An aspartate on a helix, flanked by alanines and greasy side chains, gives this site its character: it offers a negative charge beside a surface that is otherwise largely suited to packing. The target is the bacterial NIF system FeS cluster assembly NifU C-terminal domain-containing protein, and NifU proteins help build iron-sulfur clusters. The binder is an antibody Fv, with a heavy and a light chain, each numbered sequentially from its first residue.

Target: MTQAWDDLPPTREAVESWLDQIRPALVADGGNVELNVVDRDGTVRIALEGACTDCPTRLATLRPGIEEPLREALAGIPAVIAVDS

Starting design: VH: EVQLVESGPALVKPTQTLTLTCSFSGFSLSTSGENVSWIRQPPGKALEWLALIYRRSGKDYITYSSSLKTRLTISKDTSKSQVVLTMTNMDPVDTATYYCARAIPLSLYVLSGLDLWGRGTLVTVSS VL: QPVLTQPPSASGTPGQRVTISCSGSSSIIGVNLISWYQQVPGTAPKLLIYGNKRRPSGVPDRFSGSKSATSASLAISGLQSEDEADYYCAAWVNSLNPYVVFGGGTKLTVL

The predicted pose of the binder on its target:
């Protein structure tokens, strides 16, 4: 496998397209997600929104619901970080 | 150990309705959380996805192949550990081996594979 | 309607490394998870790879998956005669109502 595309950060458009695929399910669960920025190193910064009223629900959404499958779907993402908005 | 078994008629005449049942066997671990897909394969041809029923956040969701959705109905009976597929207006081109398979999640919002398949049942549609 | 394209056949000799490709648009492959299935003739398919590169328990590490924006690949190293089978890629479109697109399959012959 060549290293060129495995090492490249994703485009903003690719990350947004992925988020759009899960956004209906996230909204149905009372949440939402907004893409803040994709850093030059590929770190994805997102804002979690919605009816989350406690920290365990927010954490349960971020790591297993978004970070792990997003990093599996798109190469070049060293981390996914939740930011305040 | 969880196993899936397809059952239904081996022979169907054109225009008839096909009903297939996918039965789960194993311990009580085959309870209300299972996700099931139907796939078919005409003899010597590629796999073709038909339908999915899956559970997320206490609610069942159903999808159908866009080309076949007017002919397909999928339902689940958790008390019998069964998933049923109905396909209307059968035609000889629908002759295929029909499989049920368990869909596995990667995460709460993301499905990623079919990890357990039944042995398949051949359905022949002949006039 | 989304399409995943696989070569209809591939071949190799025992001990070699073989790759099987799965091509599609970036809207299908680039943003979705890919799984791979092995089907020995006369049997049901078996999951080899899910989540682009994960192996289920019992699948040897000589099977590996990888993906780019428009292509996914299954690699088989140390090819063995029992690897002779049909191989299918699939893309998992995830949403409130998820669905699956299968590739056309690749027949692998071990010479």
């Amino acid at each position: 496998m060549t290293q060129a595309w495995d090492d490249l950060p994703p485009t903003r458009e690719a990350v947004e397209s992925w988020l759009d695929q899960i956004r209906p399910a996230l909204v149905a669960d009372g949440g939402n997600v907004e893409l803040n920025v994709v850093d030059r190193d590929g770190t994805v910064r997102i804002a979690l929104e919605g009816a989350c009223t406690d920290c365990p629900t927010r954490l349960a959404t971020l790591r297993p619901g978004i970070e792990e499958p997003l990093r599996e779907a798109l190469a070049g993402i060293p981390a996914v970080i939740a930011v305040d908005s | 150990e969880v196993q899936l078994v397809e059952s239904g008629p081996a022979l169907v005449k054109p225009t008839q309705t096909l009903t297939l049942t996918c039965s789960f066997s194993g311990f009580s671990l085959s309870t209300s959380g299972e996700n099931v897909s139907w796939i078919r394969q005409p003899p010597g041809k590629a796999l073709e996805w038909l339908a999915l029923i899956y559970r997320r956040s206490g609610k069942d969701y159903i999808t159908y192949s866009s080309s076949l959705k007017t002919r397909l109905t999928i339902s689940k009976d958790t008390s019998k550990s069964q998933v049923v597929l109905t396909m209307t207006n059968m035609d000889p081109v629908d002759t295929a081996t029909y499989y049920c398979a368990r869909a596995i999640p990667l995460s709460l919002y993301v499905l990623s594979g079919l990890d357990l398949w039944g042995r398949g049942t051949l359905v022949t549609v002949s006039s | 309607q989304p399409v995943l394209t696989q070569p209809p056949s591939a071949s190799g000799t025992p001990g070699q490394r073989v790759t099987i490709s799965c091509s599609g648009s970036s809207s299908i492959i680039g943003v979705n998870l890919i799984s791979w299935y092995q089907q020995v003739p006369g049997t049901a398919p078996k999951l080899l790879i899910y989540g682009n590169k994960r192996r289920p328990s019992g699948v040897p590490d000589r099977f590996s998956g990888s993906k780019s924006a428009t292509s996914a690949s299954l690699a088989i190293s140390g090819l063995q005669s029992e690897d002779e089978a049909d191989y299918y890629c699939a893309a998992w479109v995830n949403s409130l109502n998820p669905y699956v697109v299968f590739g056309g399959g690749t027949k692998l012959t071990v010479l």

The aspartate is D29. Heavy R56 forms a salt bridge with it, and heavy S57 and Y109 hydrogen-bond to it. Y109 also lies against the target's I22, A25, L26 and G65. The light chain works around the target's Q21 and E72, where light R54 supplies a salt bridge to E72. Structures and rankings here are computed, not measured, and real binding may differ.

## Mutant 1: light G30L, V93Q, N94D

These three substitutions together rank far lower, so the starting design remains the working design. Light G30 lies lightly against the target's A73 and L74, while V93 and N94 sit at the edge of Q21. The model offers no trustworthy placement for the new side chains. Leucine's bulk in place of glycine may be part of the trouble, but the trio cannot be separated.

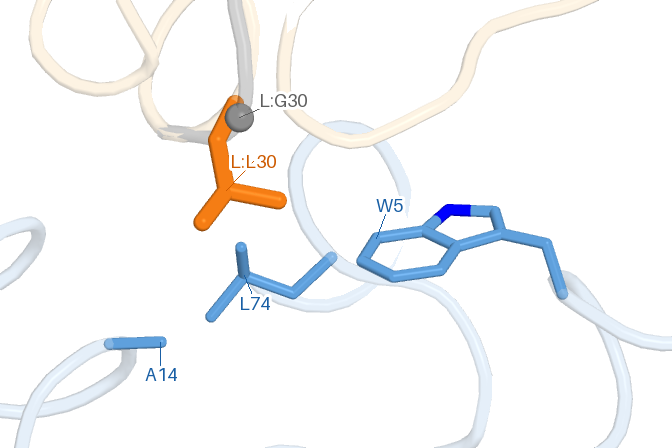
Light G30L, with the old side chain in gray, the new one in orange and target residues W5, A14 and L74 in blue. Throughout, dashed lines are the polar contacts of just the one model drawn; the discussion ignores those that don't recur across predictions.

## Mutant 2: light V31L, V93Q

This pair ranks higher and becomes the working design. Light V31 only grazes the target's helix around S17 and Q21; L31 rests firmly against both, plausibly because leucine is longer. Light Q93 stays at the edge of Q21, much as V93 did. Nearby, the unchanged light N94 now hydrogen-bonds to Q21. The two substitutions arrive together, so neither can claim the gain.

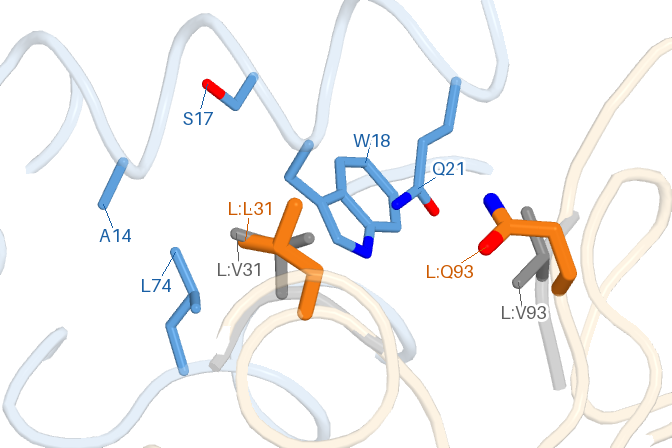
Light V31L and V93Q, shown with target residues A14, S17, W18, Q21 and L74.

## Mutant 3: heavy Y109F, light L31V, light R54N

Far lower is where this mutant ranks, and it is set aside. Heavy Y109 has both a greasy ring against I22, A25 and L26 and a hydrogen bond to D29; phenylalanine keeps the ring but has no hydroxyl. Light R54N removes the charge that pairs with the target's E72, and L31V restores the starting valine. With the predicted pose unreliable, losing these polar partners is only a likely reason.

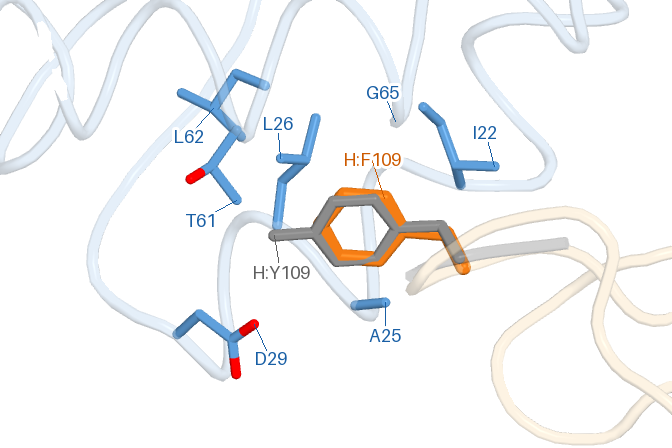
Heavy Y109F, shown with target residues I22, A25, L26, D29, T61, L62 and G65.

## Mutant 4: light L31F, R54I

The working design stands, because this pair ranks far lower. Light L31 rests on the target's S17 and Q21, and light R54 holds E72 by charge. Isoleucine at 54 cannot form that salt bridge, which probably hurts. Whether phenylalanine at 31 adds to the damage is unclear, since the model reaches no dependable arrangement.

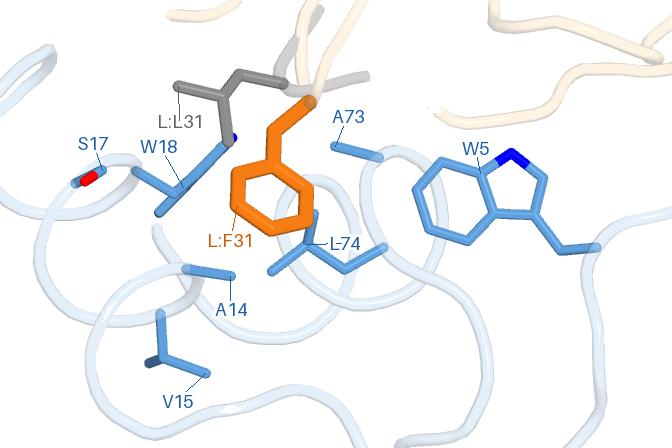
Light L31F laid onto the earlier design's pose, with target residues W5, A14, V15, S17, W18, A73 and L74.

## Mutant 5: heavy Y61Q, light S27M, light L31F

Again the ranking is far lower, and nothing is carried forward. Heavy Y61 lies at the margin of the interface near the target's A28, and light S27 near Q21, so neither has much contact to lose. Light L31 has more. Phenylalanine may be too bulky there, though both mutants carrying it also carry other substitutions.

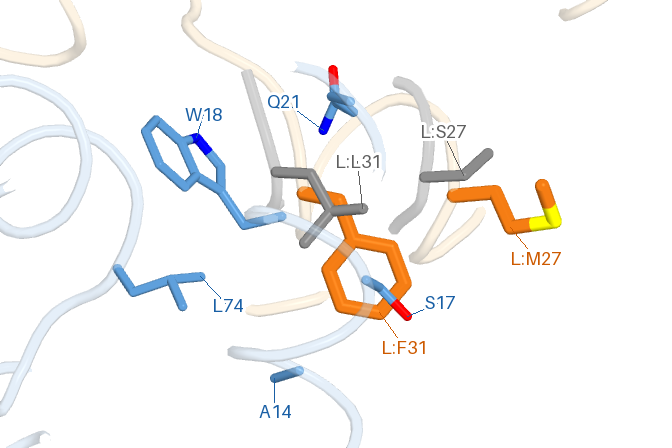
Light L31F and S27M, shown with target residues A14, S17, W18, Q21 and L74.

## Mutant 6: light L31N, G51H

This mutant ranks far lower and is not kept. Asparagine replaces the greasy leucine that rests on the target's S17 and Q21, and histidine replaces a glycine that lightly meets E72. A polar side chain probably serves position 31 less well than leucine, but the model gives no clear pose, and G51H may share the blame.

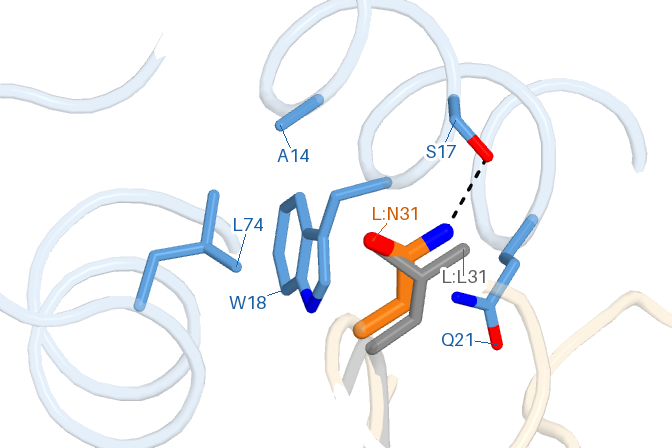
Light L31N, shown with target residues A14, S17, W18, Q21 and L74.

## Mutant 7: heavy S107E, light S27N

Changing these two serines sends the ranking far lower, and the working design is unchanged. Heavy S107 is a small residue tucked against the target's G65 and P69; light S27 is peripheral, near Q21. Glutamate is larger and negatively charged, and the target's E68 is close by, so repulsion is a reasonable suspicion. No reliable pose exists to confirm it.

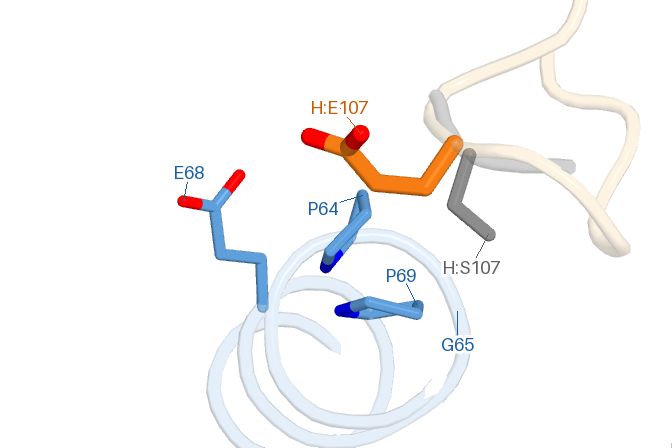
Heavy S107E, shown with target residues P64, G65, E68 and P69.

## Mutant 8: light L33I, S95D

The pair ranks far lower and goes no further. Light L33 leans on the target's E72 and A73, while S95 sits lightly by Q21. Leucine and isoleucine are alike in size and greasiness, so the new charge at 95 may be the more disruptive change. That remains a guess: the two are not tested apart, and the predicted placement is uncertain.

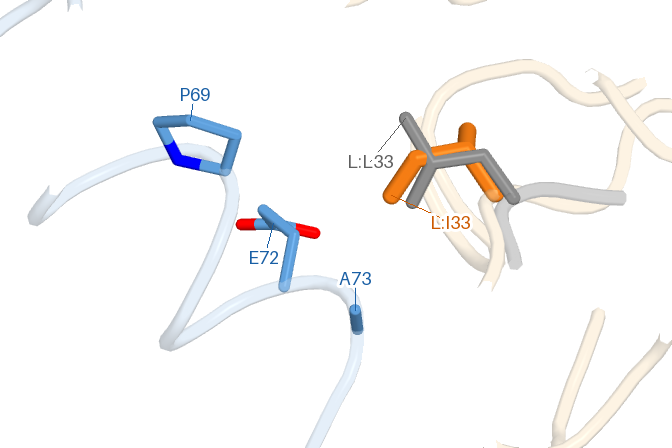
Light L33I, shown with target residues P69, E72 and A73.

## Mutant 9: heavy L111F, light L31I, light K53R

Here the mutant ranks lower, though not drastically, and is dropped. Its pose is readable and looks partly improved: light I31 reaches W18 and L74 as well as S17 and Q21, and light R53 forms a salt bridge with the target's E72. Against that, heavy Y109 loses its packing on G65, and light N94 its hydrogen bond to Q21. Heavy 111 has no lasting target contact either way. The contacts alone do not settle why the balance is unfavorable.

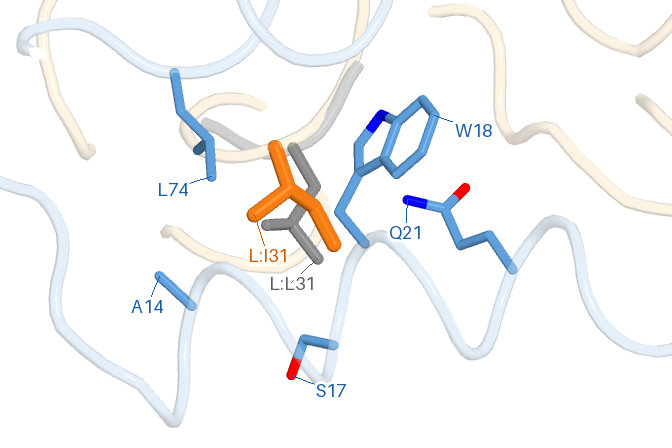
Light L31I, shown with target residues A14, S17, W18, Q21 and L74.

## Mutant 10: heavy Y109H, light K53A

With these substitutions the design ranks far lower, leaving the working design in place. Heavy Y109 combines greasy packing on I22, A25 and L26 with a hydrogen bond to D29. Histidine is smaller and more polar, so it probably fills that greasy part less well. Light K53A also removes a positive charge near the target's E72, and the unsettled pose does not show which change matters more.

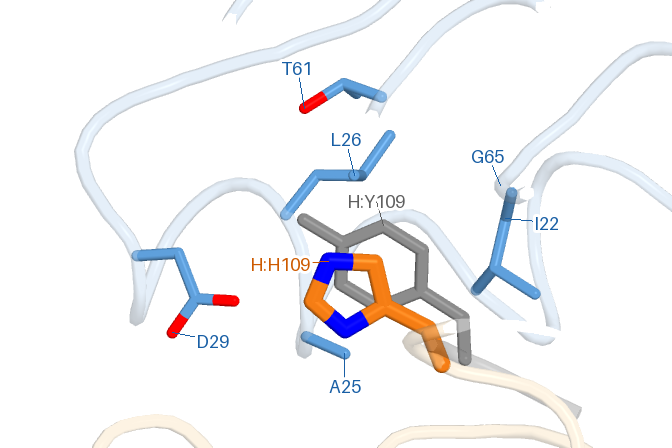
Heavy Y109H, shown with target residues I22, A25, L26, D29, T61 and G65.

## Mutant 11: heavy Y109F, light K53P

This one ranks lower and is not adopted. Heavy F109 still packs on the target's I22, A25 and L26 and adds L62 and I66, but it gives up G65 and the hydrogen bond to D29. That lost bond is a likely cost of removing the hydroxyl. Light P53 stays at the edge of E72. Elsewhere, light Q93 gains a hydrogen bond to Q21 while N94 loses one, and heavy L106 leaves E72.

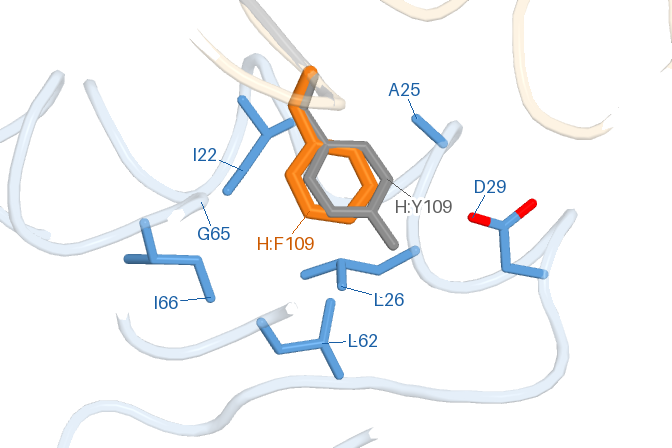
Heavy Y109F, shown with target residues I22, A25, L26, D29, L62, G65 and I66.

## Mutant 12: light S27V, L33F

Two greasier side chains rank lower here, and the working design holds. Light F33 keeps L33's contacts with the target's E72 and A73 and adds P69, while V27 loses its slight touch on Q21. The backbone of light L31 gains a hydrogen bond to Q21. Yet heavy L106 no longer packs on E72, and light N94 loses its bond to Q21. Perhaps the larger ring disturbs its surroundings.

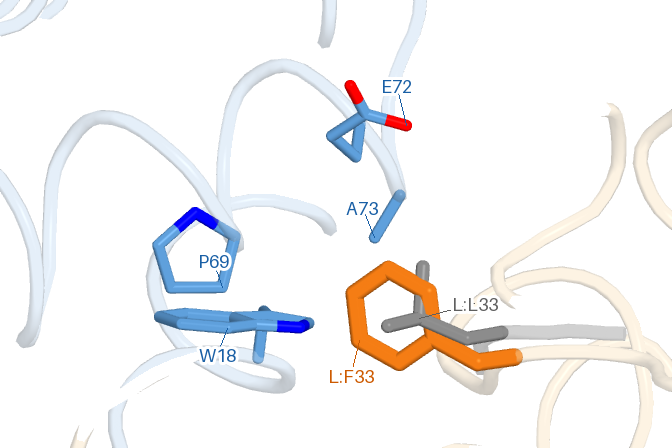
Light L33F, shown with target residues W18, P69, E72 and A73.

## Mutant 13: heavy R55Y, heavy S112A, light P56A

This trio ranks higher and becomes the new working design. None of the three positions has a steady target contact, before or after. The contacts therefore do not explain the gain, and nothing shows which substitution matters.

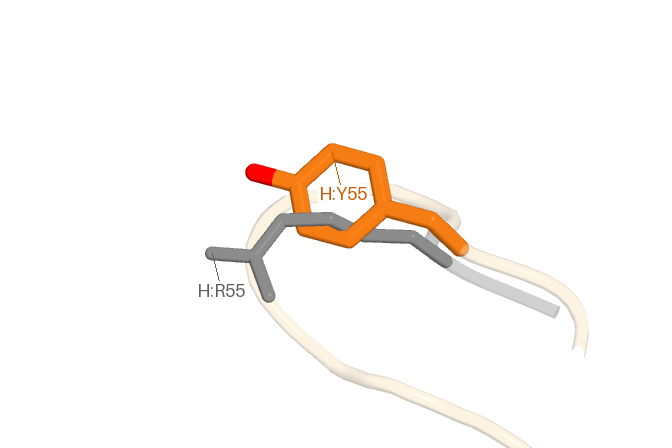
Heavy R55Y, with no target residue close enough to be drawn.

## Mutant 14: heavy R56Y, light L31V, light N32H

All three changes touch the interface, and the mutant ranks far lower; it is discarded. Heavy R56 packs on the target's A25 and pairs with D29 by charge, which tyrosine cannot do. Light N32 hydrogen-bonds to Q21, and light L31 rests on S17. Losing the salt bridge is a plausible main cost, but the pose is too doubtful to divide the blame.

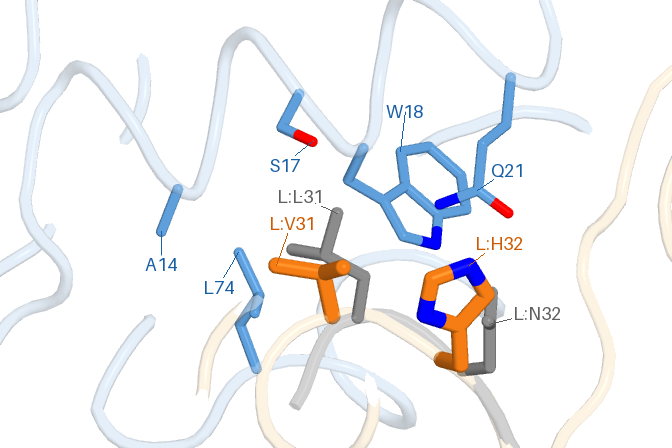
Light L31V and N32H, shown with target residues A14, S17, W18, Q21 and L74.

## Mutant 15: heavy Y109L, light S95R, light L96V

The ranking falls far lower, so none of these substitutions is retained. Leucine at heavy 109 has neither the ring nor the hydroxyl that serves D29. Light S95R puts a large charge beside the target's Q21, and L96V shortens a side chain resting on P24 and A25. Lost tyrosine chemistry is a fair suspect, though no firm pose supports singling it out.

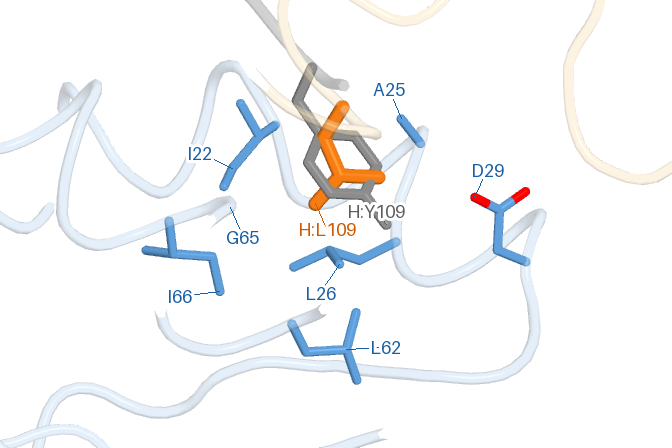
Heavy Y109L, shown with target residues I22, A25, L26, D29, L62, G65 and I66.

## Mutant 16: heavy L108I, light G51I

The pair ranks higher and replaces the working design. Light G51 barely meets the target's E72, whereas I51 packs against it, probably because glycine has no side chain to offer. Heavy 108 goes from a slight touch on D29 to no steady contact, and light A69 loses its packing on W5. The new contact at 51 is suggestive, but the two substitutions are never separated.

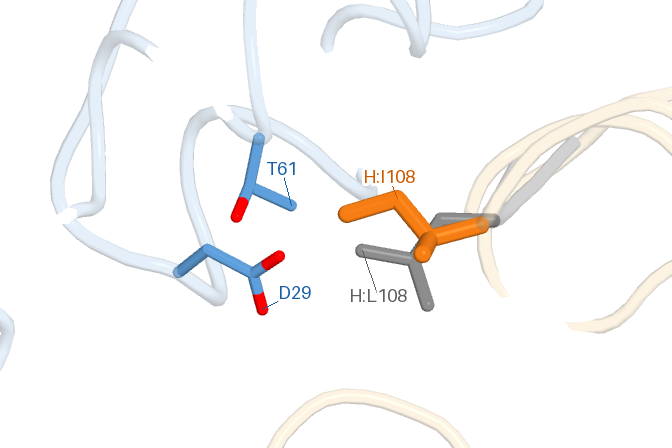
Heavy L108I, shown with target residues D29 and T61.

## Mutant 17: heavy Y109L, light L31T

This mutant ranks far lower and is rejected, this time with a readable pose. Heavy L109 keeps I22, L26 and G65 but loses A25, L62 and all contact with D29, including the hydrogen bond. Light T31 exchanges S17 packing for A14, W18 and L74, and hydrogen-bonds to Q21. Light R54 loses its salt bridge to the target's E68, and N94 its contacts with Q21. Leucine's lack of a hydroxyl likely contributes.

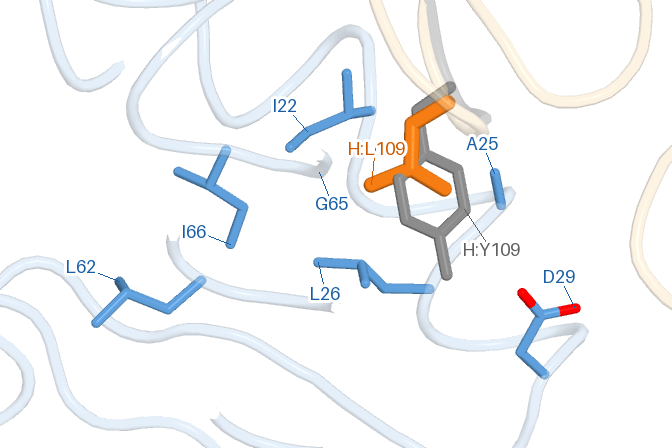
Heavy Y109L, shown with target residues I22, A25, L26, D29, L62, G65 and I66.

## The final design and its lessons

Mutant 16 is the overall best, and it ranks far higher than the starting design.

Final design: VH: EVQLVESGPALVKPTQTLTLTCSFSGFSLSTSGENVSWIRQPPGKALEWLALIYYRSGKDYITYSSSLKTRLTISKDTSKSQVVLTMTNMDPVDTATYYCARAIPLSIYVLAGLDLWGRGTLVTVSS VL: QPVLTQPPSASGTPGQRVTISCSGSSSIIGLNLISWYQQVPGTAPKLLIYINKRRASGVPDRFSGSKSATSASLAISGLQSEDEADYYCAAWQNSLNPYVVFGGGTKLTVL

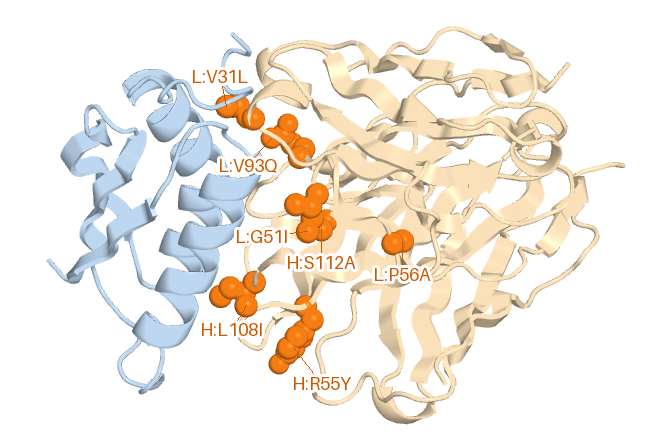
The whole final complex, with the target in pale blue, the binder in pale orange and the side chains that differ from the start as orange spheres.

The predictions favor a binder that answers D29 with both charge and hydrogen bonds. Heavy R56 supplies the charge, S57 a hydrogen bond, and Y109 a hydrogen bond plus a greasy ring for I22, A25, L26 and L62. Phenylalanine, histidine and leucine at 109 all rank lower, always alongside other substitutions. Near G65 and P69, the small heavy S107 fits between the greasy L106 and V110; a bulky acid at 107 is best avoided.

On the light chain, position 31 favors a mid-sized greasy side chain, with leucine the best seen; its alternatives are never tested alone. N32 and N94 serve the target's Q21, and L96 packs on P24 and A25. Near the acidic E68 and E72, the predictions favor a positive charge at R54, supported by greasy L33 and I51. Charge at light 95 and loss of charge at 54 both accompany far lower rankings. Heavy S57, L106 and V110 are never varied, so their importance rests on contacts alone. Finally, the gain from Mutant 13 is a reminder that substitutions away from the interface can matter for reasons contacts do not reveal.